Biochemist: The target is the bacterial RNA-binding protein KhpA: MRDLIEAIVKALVDRPEEVQIKEVIGDHAHVLELRVAKEDLGKVIGKGGAHASAIRTIMAAASGKEKKRYILEIIEF

The starting antibody Fv, numbered sequentially along each chain, is: VH: QVQLVQSGAEVKKPGASVKVSCKASGYSFTYLRSHWVRQAPGQGLEWMGYIYPLYGYTKYNEKFKGKATMTSDTSASTAYMELSSLRSDDTAVYYCARRNEDDFFAFSYWGQGTTVTVSS VL: DIVMTQSPSTLSASVGDRVTITCKASQSIQFLLAWYQQKPGKAPKLLISDADTLQSGVPSRFSGSGSGTEFTLTISSLQPDDFATYFCQQGFSSPRTFGQGTKLEIK

The predicted pose of the binder on its target:
Amino acid sequence: MRDLIEAIVKALVDRPEEVQIKEVIGDHAHVLELRVAKEDLGKVIGKGGAHASAIRTIMAAASGKEKKRYILEIIEF
Amino acid sequence: QVQLVQSGAEVKKPGASVKVSCKASGYSFTYLRSHWVRQAPGQGLEWMGYIYPLYGYTKYNEKFKGKATMTSDTSASTAYMELSSLRSDDTAVYYCARRNEDDFFAFSYWGQGTTVTVSS
Amino acid sequence: DIVMTQSPSTLSASVGDRVTITCKASQSIQFLLAWYQQKPGKAPKLLISDADTLQSGVPSRFSGSGSGTEFTLTISSLQPDDFATYFCQQGFSSPRTFGQGTKLEIK
Repeated sequence: MRDLIEAIVKALVDRPEEVQIKEVIGDHAHVLELRVAKEDLGKVIGKGGAHASAIRTIMAAASGKEKKRYILEIIEF
Repeated sequence: QVQLVQSGAEVKKPGASVKVSCKASGYSFTYLRSHWVRQAPGQGLEWMGYIYPLYGYTKYNEKFKGKATMTSDTSASTAYMELSSLRSDDTAVYYCARRNEDDFFAFSYWGQGTTVTVSS
Repeated sequence: DIVMTQSPSTLSASVGDRVTITCKASQSIQFLLAWYQQKPGKAPKLLISDADTLQSGVPSRFSGSGSGTEFTLTISSLQPDDFATYFCQQGFSSPRTFGQGTKLEIK
């Protein structure tokens, strides 16, 4: 999951070298903490939340195989 | 459906402390940040910080470092904020707030607020 | 810290009026702005996220626009239920900051 989301985010941003994902494992869900360059924050979210909603949809679909829930937390600059 | 229920109003004297609670419904309590926002009488809203219950990480607005201490109890789905060395200018309504899991930053869920009154 | 400045601080209007409230950020926050409504004795209620995304259950007479440093909240035809205080909030950086509020009063 982490590698999939990282690849998607790196394709969306201008500074892919600054993309960081921390995976935090909980009992019932995993949290992916996403950090990007300050100028890229809007590119990950997308207008009207379109990009972040799409990422969360892909995460939900992919996580069904693992029977684990993933939560995307986008960290403000 | 997420619901945030806060502890009741408090009246304190200067120098005392108070601990406000915010009980969340639903499993997402552990995995999302709980934010605290204060509103002094007749004033605007001030973000105080958050706690991340999953591993107890806290981030404070610099203005409230040393004044506020945020903790959580994941088994009770409850966030806490303790205010120490109370002064009259700590009189305010204190809210807990959280984003919807599907949102990015905006606070979709708010507690009803806890009024803390500090008077001699 | 990013300073959020609202104008006007107080707005007097009549039912049926079109009103506009402005929020200015001291630096670019891209589109990461939210609008809240607050009535006396109540918690804030989220109206709009991401500058222009209307929240579920919020009447369509509310709309938001803007990006970068300048944002507006518009109420197209003011209703009695809309007399309240409105706050903008940026979600771009820590500390998160709110505008000082705009009190919308009956004229």

Structural biologist: Every structure here, and every gain, loss or neutral effect, is computed rather than measured.

Biochemist: The first variant has heavy-chain aspartate in place of Ser28 and phenylalanine in place of Tyr31, Tyr52 and Leu54. Estimate whether that improves, impairs or maintains binding.

Structural biologist: It likely improves it, making this the current lead. Asp28 gains a salt bridge to target Arg69, while heavy-chain Glu101 loses its own. Phe31 gives up tyrosine's hydrogen bonds but still lies against target Ala29 and Ile71, and Phe52 and Phe54 both meet target Val31. Nonpolar rings plausibly suit this patch, though no edit can be credited alone.

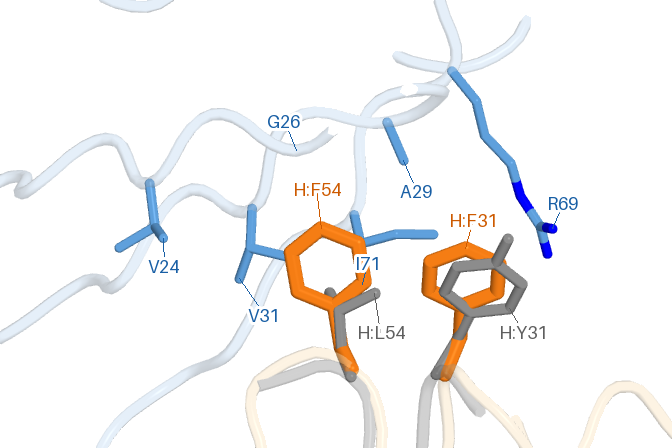
Phenylalanine in place of heavy-chain Tyr31 and Leu54 near target Ala29, Val31 and Ile71, with old side chains gray, new ones orange and target residues blue. The close-ups each come from a single predicted structure, whose polar contacts are dashed; the discussion ignores those that don't recur across predictions.

Biochemist: Does glutamate in place of heavy-chain Phe104 leave binding intact?

Structural biologist: Yes, and predicted binding improves, so this becomes the current lead. The ring touched target Leu41, Ile45, Ile74 and Glu76. Glutamate keeps both isoleucine contacts and adds a salt bridge to target Arg56, which probably explains the gain.

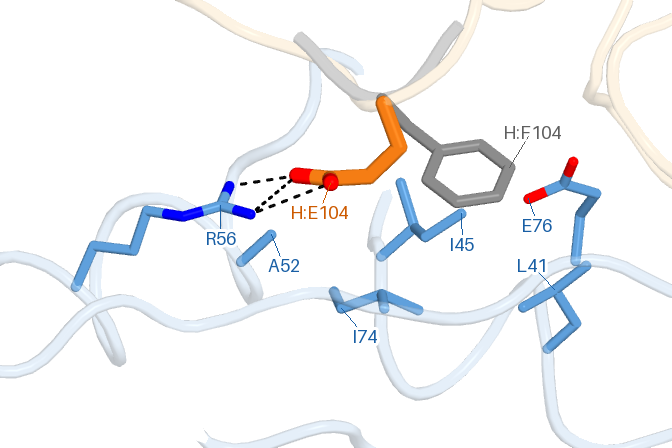
Glutamate in place of heavy-chain Phe104, near target Ile45, Arg56 and Ile74.

Biochemist: Do light-chain histidine in place of Gln30 and arginine in place of Phe92 leave affinity intact?

Structural biologist: No, predicted affinity drops sharply. Gln30 hydrogen-bonded to the target backbone at Lys38, Glu39 and Gly42, and Phe92 rested on target Lys38 and Leu41. Arginine might repel that lysine, but the variant cannot be placed reliably.

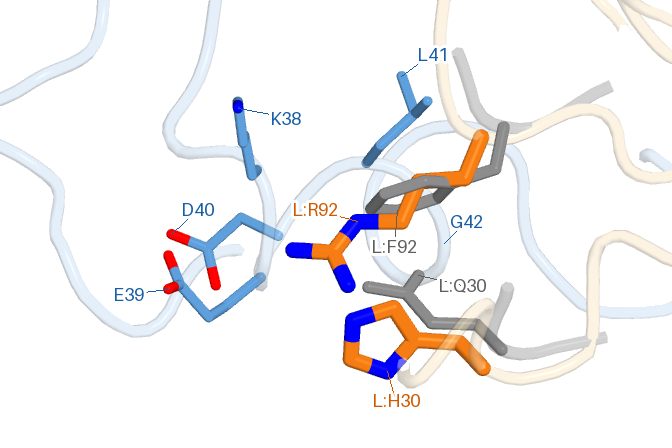
Light-chain histidine in place of Gln30 and arginine in place of Phe92, near target Lys38 and Leu41.

Biochemist: What do you expect from tyrosine in place of heavy-chain Asp28, heavy-chain Phe52 and light-chain Asp52, with alanine in place of light-chain Ser93?

Structural biologist: Likely much weaker binding. The aspartates formed salt bridges with target Arg69 and Lys47. The tyrosines still reach those residues but offer no charge, which may be the cost. Tyr52 in the heavy chain also shifts from target Val31 to Glu33, and Ala93 only grazes target Phe77.

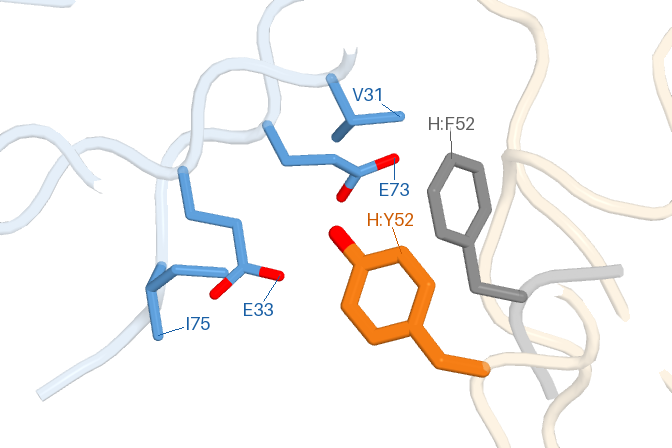
Tyrosine in place of heavy-chain Phe52, near target Val31, Glu33 and Glu73.

Biochemist: Take heavy-chain threonine in place of Arg99 and glycine in place of Glu104, with light-chain isoleucine in place of Phe92 and glutamine in place of Arg96. Is binding intact?

Structural biologist: No, it is predicted to suffer badly, and no dependable complex emerges. Glu104 and Arg96 paired with target Arg56 and Glu76, so removing both charges is a plausible cause.

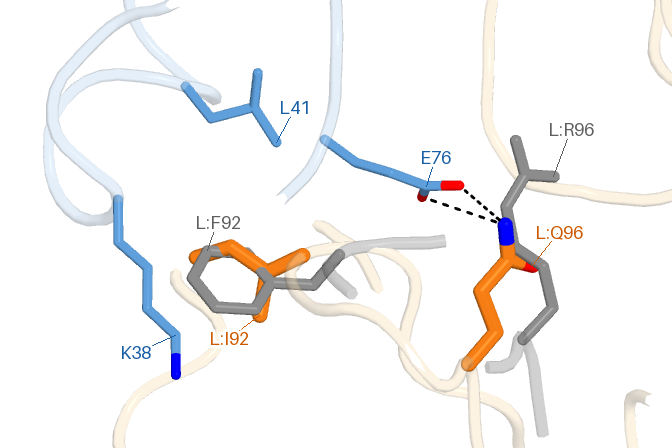
Light-chain isoleucine in place of Phe92 and glutamine in place of Arg96, near target Lys38 and Glu76.

Biochemist: Does affinity hold with glutamate in place of heavy-chain Arg99 and tryptophan in place of light-chain Phe31?

Structural biologist: No, computed affinity falls steeply. Arg99 sat near target Arg56, so reversing its charge looks attractive on paper. Tryptophan may be too bulky where Phe31 lay against target Gly42, Gly46 and Lys47, but the new arrangement is too uncertain to tell.

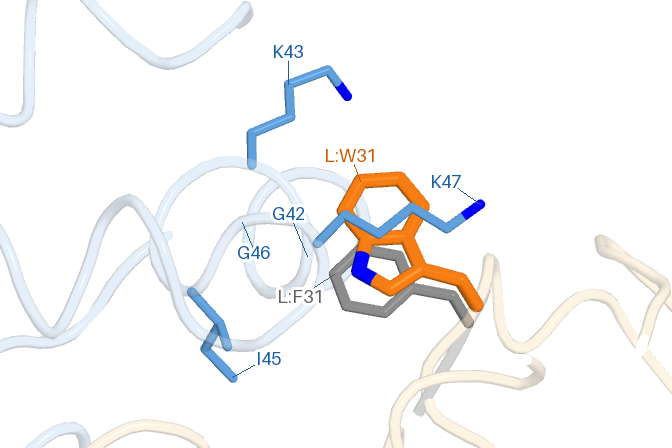
Tryptophan in place of light-chain Phe31, near target Gly42, Gly46 and Lys47.

Biochemist: Estimate the effect of leucine in place of heavy-chain Phe54 and lysine in place of light-chain Ser93.

Structural biologist: They likely impair binding severely. Phe54 covered target Gly26, Ala29 and Val31, whereas leucine reaches only Val31. Lys93 loses most of serine's contact with target Phe77, and heavy-chain Arg33 loses its salt bridge to target Glu76. Either edit could be responsible.

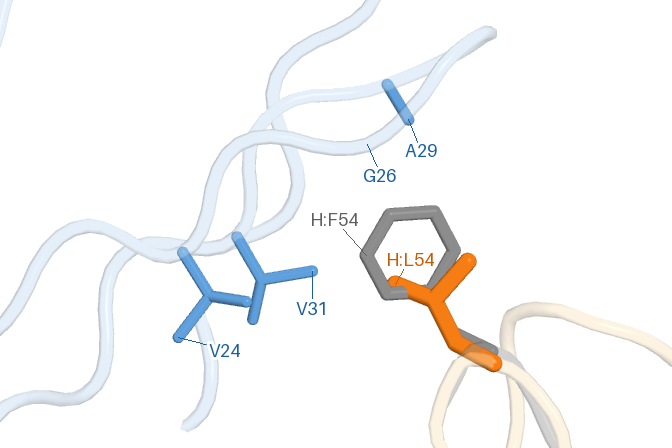
Leucine in place of heavy-chain Phe54, near target Gly26, Ala29 and Val31.

Biochemist: Do lysine in place of heavy-chain Arg33 and glycine in place of light-chain Ser94 leave binding intact?

Structural biologist: No, modelled binding is far weaker. Yet lysine still pairs with target Glu73 and Glu76, and glycine keeps the backbone hydrogen bond to target Phe77. Some contacts slip elsewhere, including heavy-chain Phe52 on target Val31, but those at the edited sites don't explain the drop.

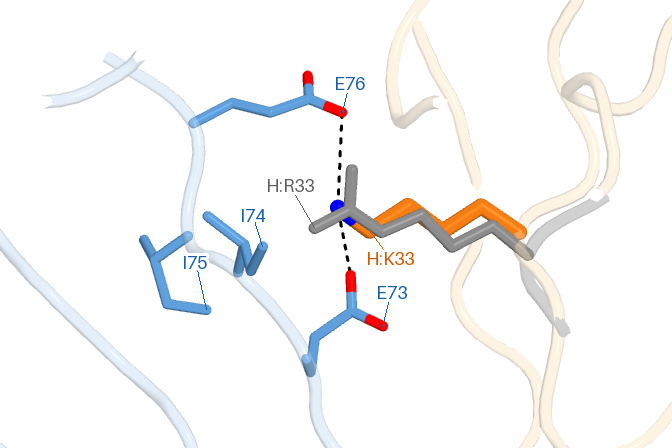
Lysine in place of heavy-chain Arg33, near target Glu73 and Glu76.

Biochemist: Does aspartate in place of light-chain Phe92 leave affinity intact?

Structural biologist: Yes, predicted affinity is about the same, and the current lead stays. Packing against target Lys38 and Leu41 gives way to a salt bridge with Lys38, apparently an even trade. The backbone hydrogen bond to target Phe77 remains.

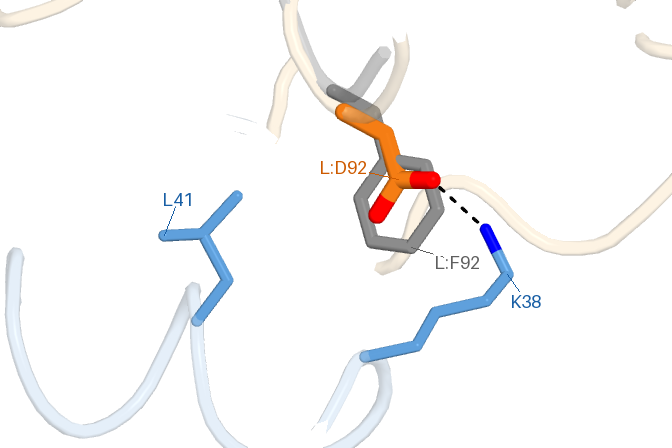
Aspartate in place of light-chain Phe92, near target Lys38 and Leu41.

Biochemist: Would isoleucine in place of heavy-chain Leu32 improve, impair or maintain binding?

Structural biologist: It likely impairs it. Neither residue touches the target consistently, so the effect is presumably indirect, perhaps from the beta-branched side chain shifting the loop. Light-chain Gln30 and Phe92 both lose contacts.

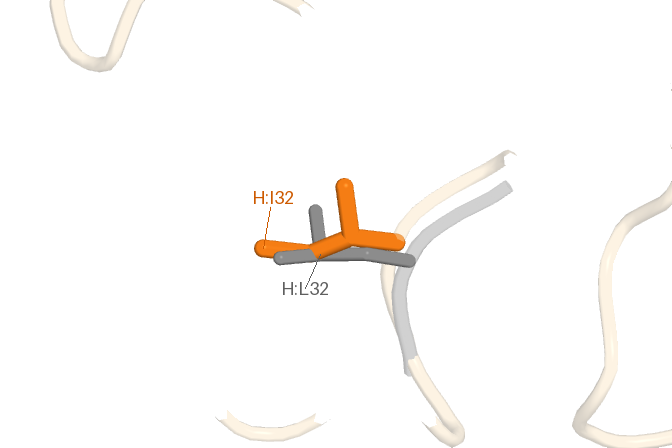
Isoleucine in place of heavy-chain Leu32, with no target residue close enough to show.

Biochemist: Is binding intact with heavy-chain methionine in place of Phe31 and Tyr55 and tryptophan in place of Arg33, plus glutamine in place of light-chain Phe92?

Structural biologist: No, a large loss is predicted, without a trustworthy structure. Tryptophan cannot reproduce Arg33's salt bridges to target Glu73 and Glu76, and methionine lacks the hydroxyl Tyr55 offered target Glu33. Both may contribute.

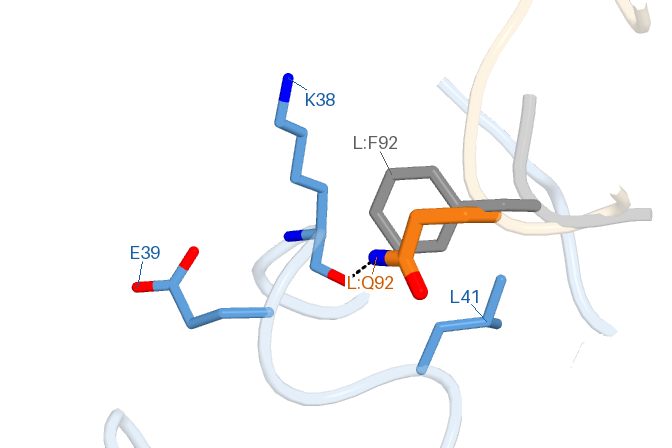
Glutamine in place of light-chain Phe92, near target Lys38, Glu39 and Leu41.

Biochemist: Consider heavy-chain threonine in place of Ser34 and Asp102 and asparagine in place of Tyr55, with glycine in place of light-chain Gln30. Does affinity hold?

Structural biologist: No, expected affinity drops greatly. Gly30 loses glutamine's hydrogen bonds to the target backbone, Asn55 merely brushes target Glu33, and Thr102 loses a backbone hydrogen bond to target Gly49. Position 34 makes no lasting contact either way. The losses may add up.

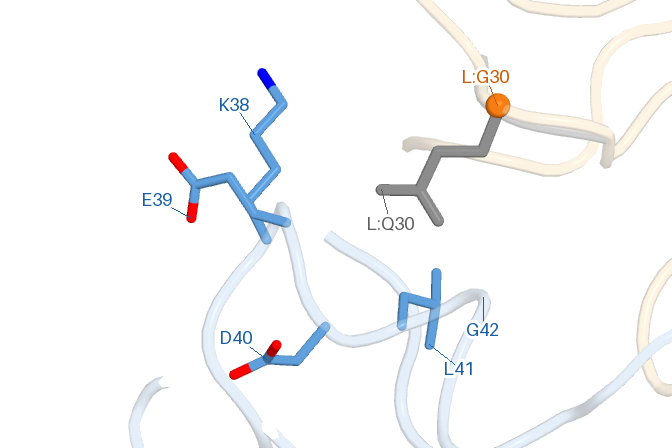
Glycine in place of light-chain Gln30, near target Lys38, Glu39 and Gly42.

Biochemist: Estimate the effect of heavy-chain asparagine in place of Arg33 and Phe52 and glutamine in place of Tyr50, with tyrosine in place of light-chain Asp50.

Structural biologist: Binding is likely impaired. Asn33 hydrogen-bonds to target Glu73 but cannot form arginine's salt bridges, and Asn52 loses the ring's packing on target Val31. Gln50 stays marginal. The light-chain tyrosine lies against target Gly48 and Gly49, where aspartate made hydrogen bonds, and apparently doesn't compensate.

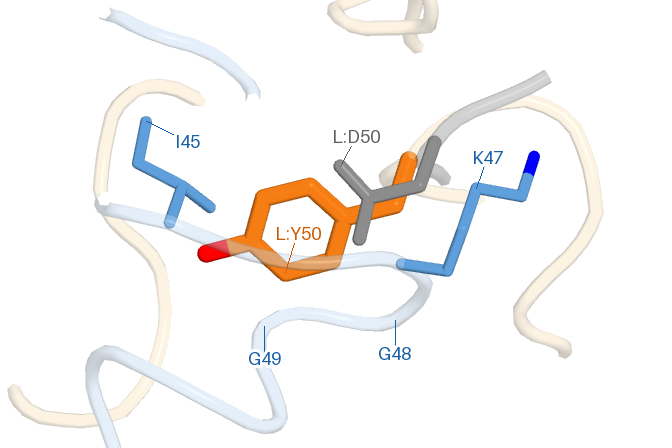
Tyrosine in place of light-chain Asp50, near target Ile45, Gly48 and Gly49.

Biochemist: Do heavy-chain asparagine in place of Tyr55 and glutamate in place of Asp102 leave binding intact?

Structural biologist: Yes, predicted binding is essentially untouched, and the current lead stays. Hydrogen bonds to target Glu33 and Gly49 disappear, so they seem dispensable. That points away from Asn55 in the earlier variant containing it, and possibly toward the loss of light-chain Gln30.

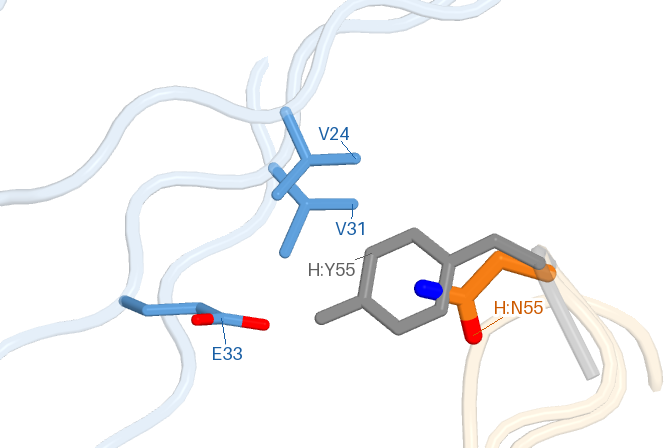
Asparagine in place of heavy-chain Tyr55, near target Val24 and Glu33.

Biochemist: Is affinity intact with heavy-chain lysine in place of Arg33, tryptophan in place of Tyr55, isoleucine in place of Asp103 and glutamine in place of Glu104?

Structural biologist: No, computed affinity is far lower. Gln104 still touches target Ile45 and Ile74 but loses the salt bridge to Arg56, a plausible contributor. Lys33 keeps its salt bridges, Trp55 loses the hydrogen bond to target Glu33, and Ile103 finds no stable partner.

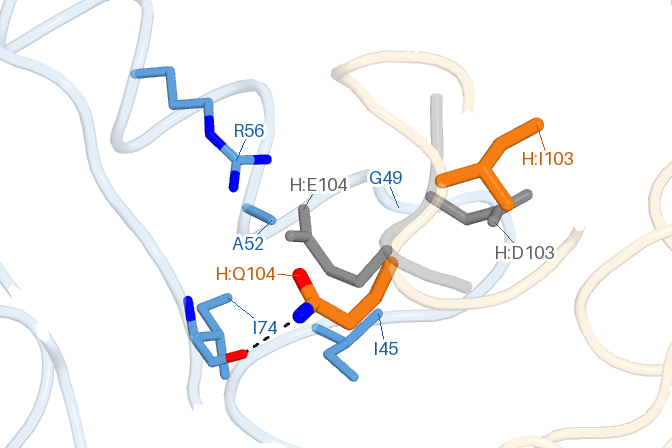
Heavy-chain isoleucine in place of Asp103 and glutamine in place of Glu104, near target Ile45, Arg56 and Ile74.

Biochemist: Estimate whether heavy-chain aspartate in place of Glu104 and leucine in place of Phe105 improve, impair or maintain binding.

Structural biologist: They likely improve it, and this becomes the current lead. The shorter acid keeps target Ile45, Ile74 and Arg56, while Leu105 reaches target Leu41, where phenylalanine had no steady contact. Heavy-chain Arg33 and Asp102 gain hydrogen bonds to target Ile74 and Ser53, respectively, though light-chain Phe92 loses contacts. Together the edits may seat the loop better.

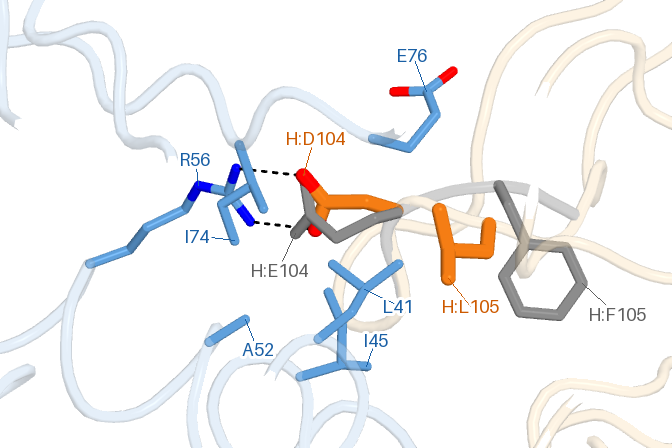
Heavy-chain aspartate in place of Glu104 and leucine in place of Phe105, near target Leu41, Ile45 and Arg56.

Biochemist: Take heavy-chain aspartate in place of Glu101, leucine in place of Asp103 and glutamate in place of Asp104, with glycine in place of light-chain Ser94. Is binding intact?

Structural biologist: No, it is predicted to weaken greatly. Glu104 and Gly94 preserve their predecessors' contacts, Asp101 stays unengaged, and Leu103 meets target Gly48. Heavy-chain Leu105 moves from target Leu41 to Ile45, hinting at a shifted loop, but the contacts don't account for so large a loss.

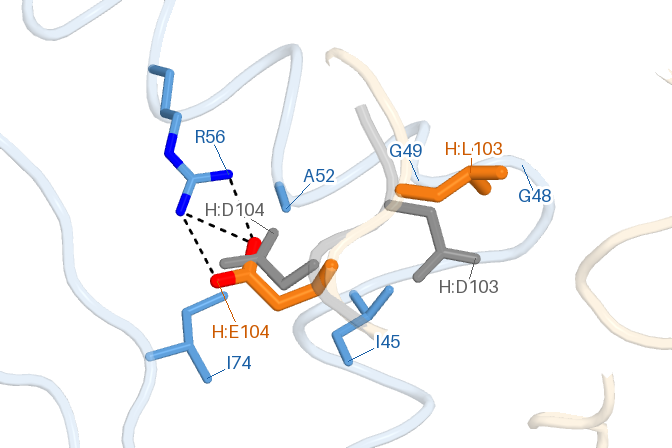
Heavy-chain leucine in place of Asp103 and glutamate in place of Asp104, near target Ile45, Gly48 and Arg56.

Biochemist: Which design comes out best overall?

Structural biologist: The one carrying heavy-chain Asp28, Phe31, Phe52, Phe54, Asp104 and Leu105, predicted to bind far better than the start: VH: QVQLVQSGAEVKKPGASVKVSCKASGYDFTFLRSHWVRQAPGQGLEWMGYIFPFYGYTKYNEKFKGKATMTSDTSASTAYMELSSLRSDDTAVYYCARRNEDDDLAFSYWGQGTTVTVSS VL: DIVMTQSPSTLSASVGDRVTITCKASQSIQFLLAWYQQKPGKAPKLLISDADTLQSGVPSRFSGSGSGTEFTLTISSLQPDDFATYFCQQGFSSPRTFGQGTKLEIK

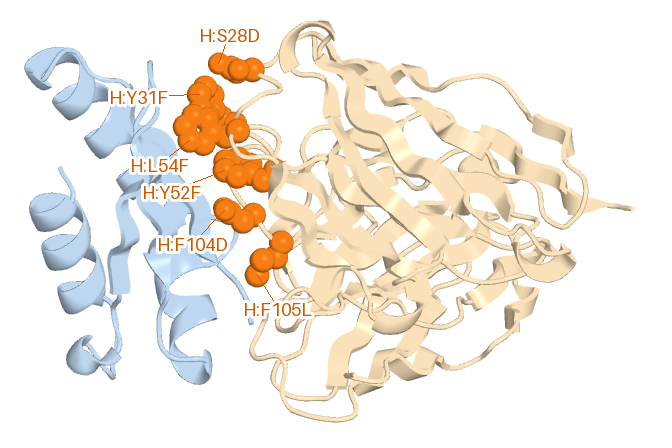
The final complex, with the target pale blue, the binder pale orange and side chains that differ from the start as orange spheres.

Biochemist: So what does this target want from a binder?

Structural biologist: The predictions favor matched charges around nonpolar packing. The clearest case is an acid at heavy-chain 104, pairing with target Arg56 while touching Ile45 and Ile74. Other preferences rest on combined edits: acids at heavy-chain 28 and light-chain 52 for target Arg69 and Lys47, and arginines at heavy-chain 33 and light-chain 96 for the target's Glu73 and Glu76 patch.

They also favor phenylalanines at heavy-chain 31, 52 and 54 over the target surface around Val31 and Ile71, leucine at heavy-chain 105 against target Leu41, and light-chain Gln30 and Asp50 hydrogen-bonding to the target backbone. Light-chain 92 tolerates aspartate, and heavy-chain 55 and 102 allow some change.

They disfavor variants that strip those salt bridges or shrink those rings. Even conservative edits warrant caution, since isoleucine at heavy-chain 32, and every variant with lysine at heavy-chain 33 or glycine at light-chain 94, lowers predicted binding.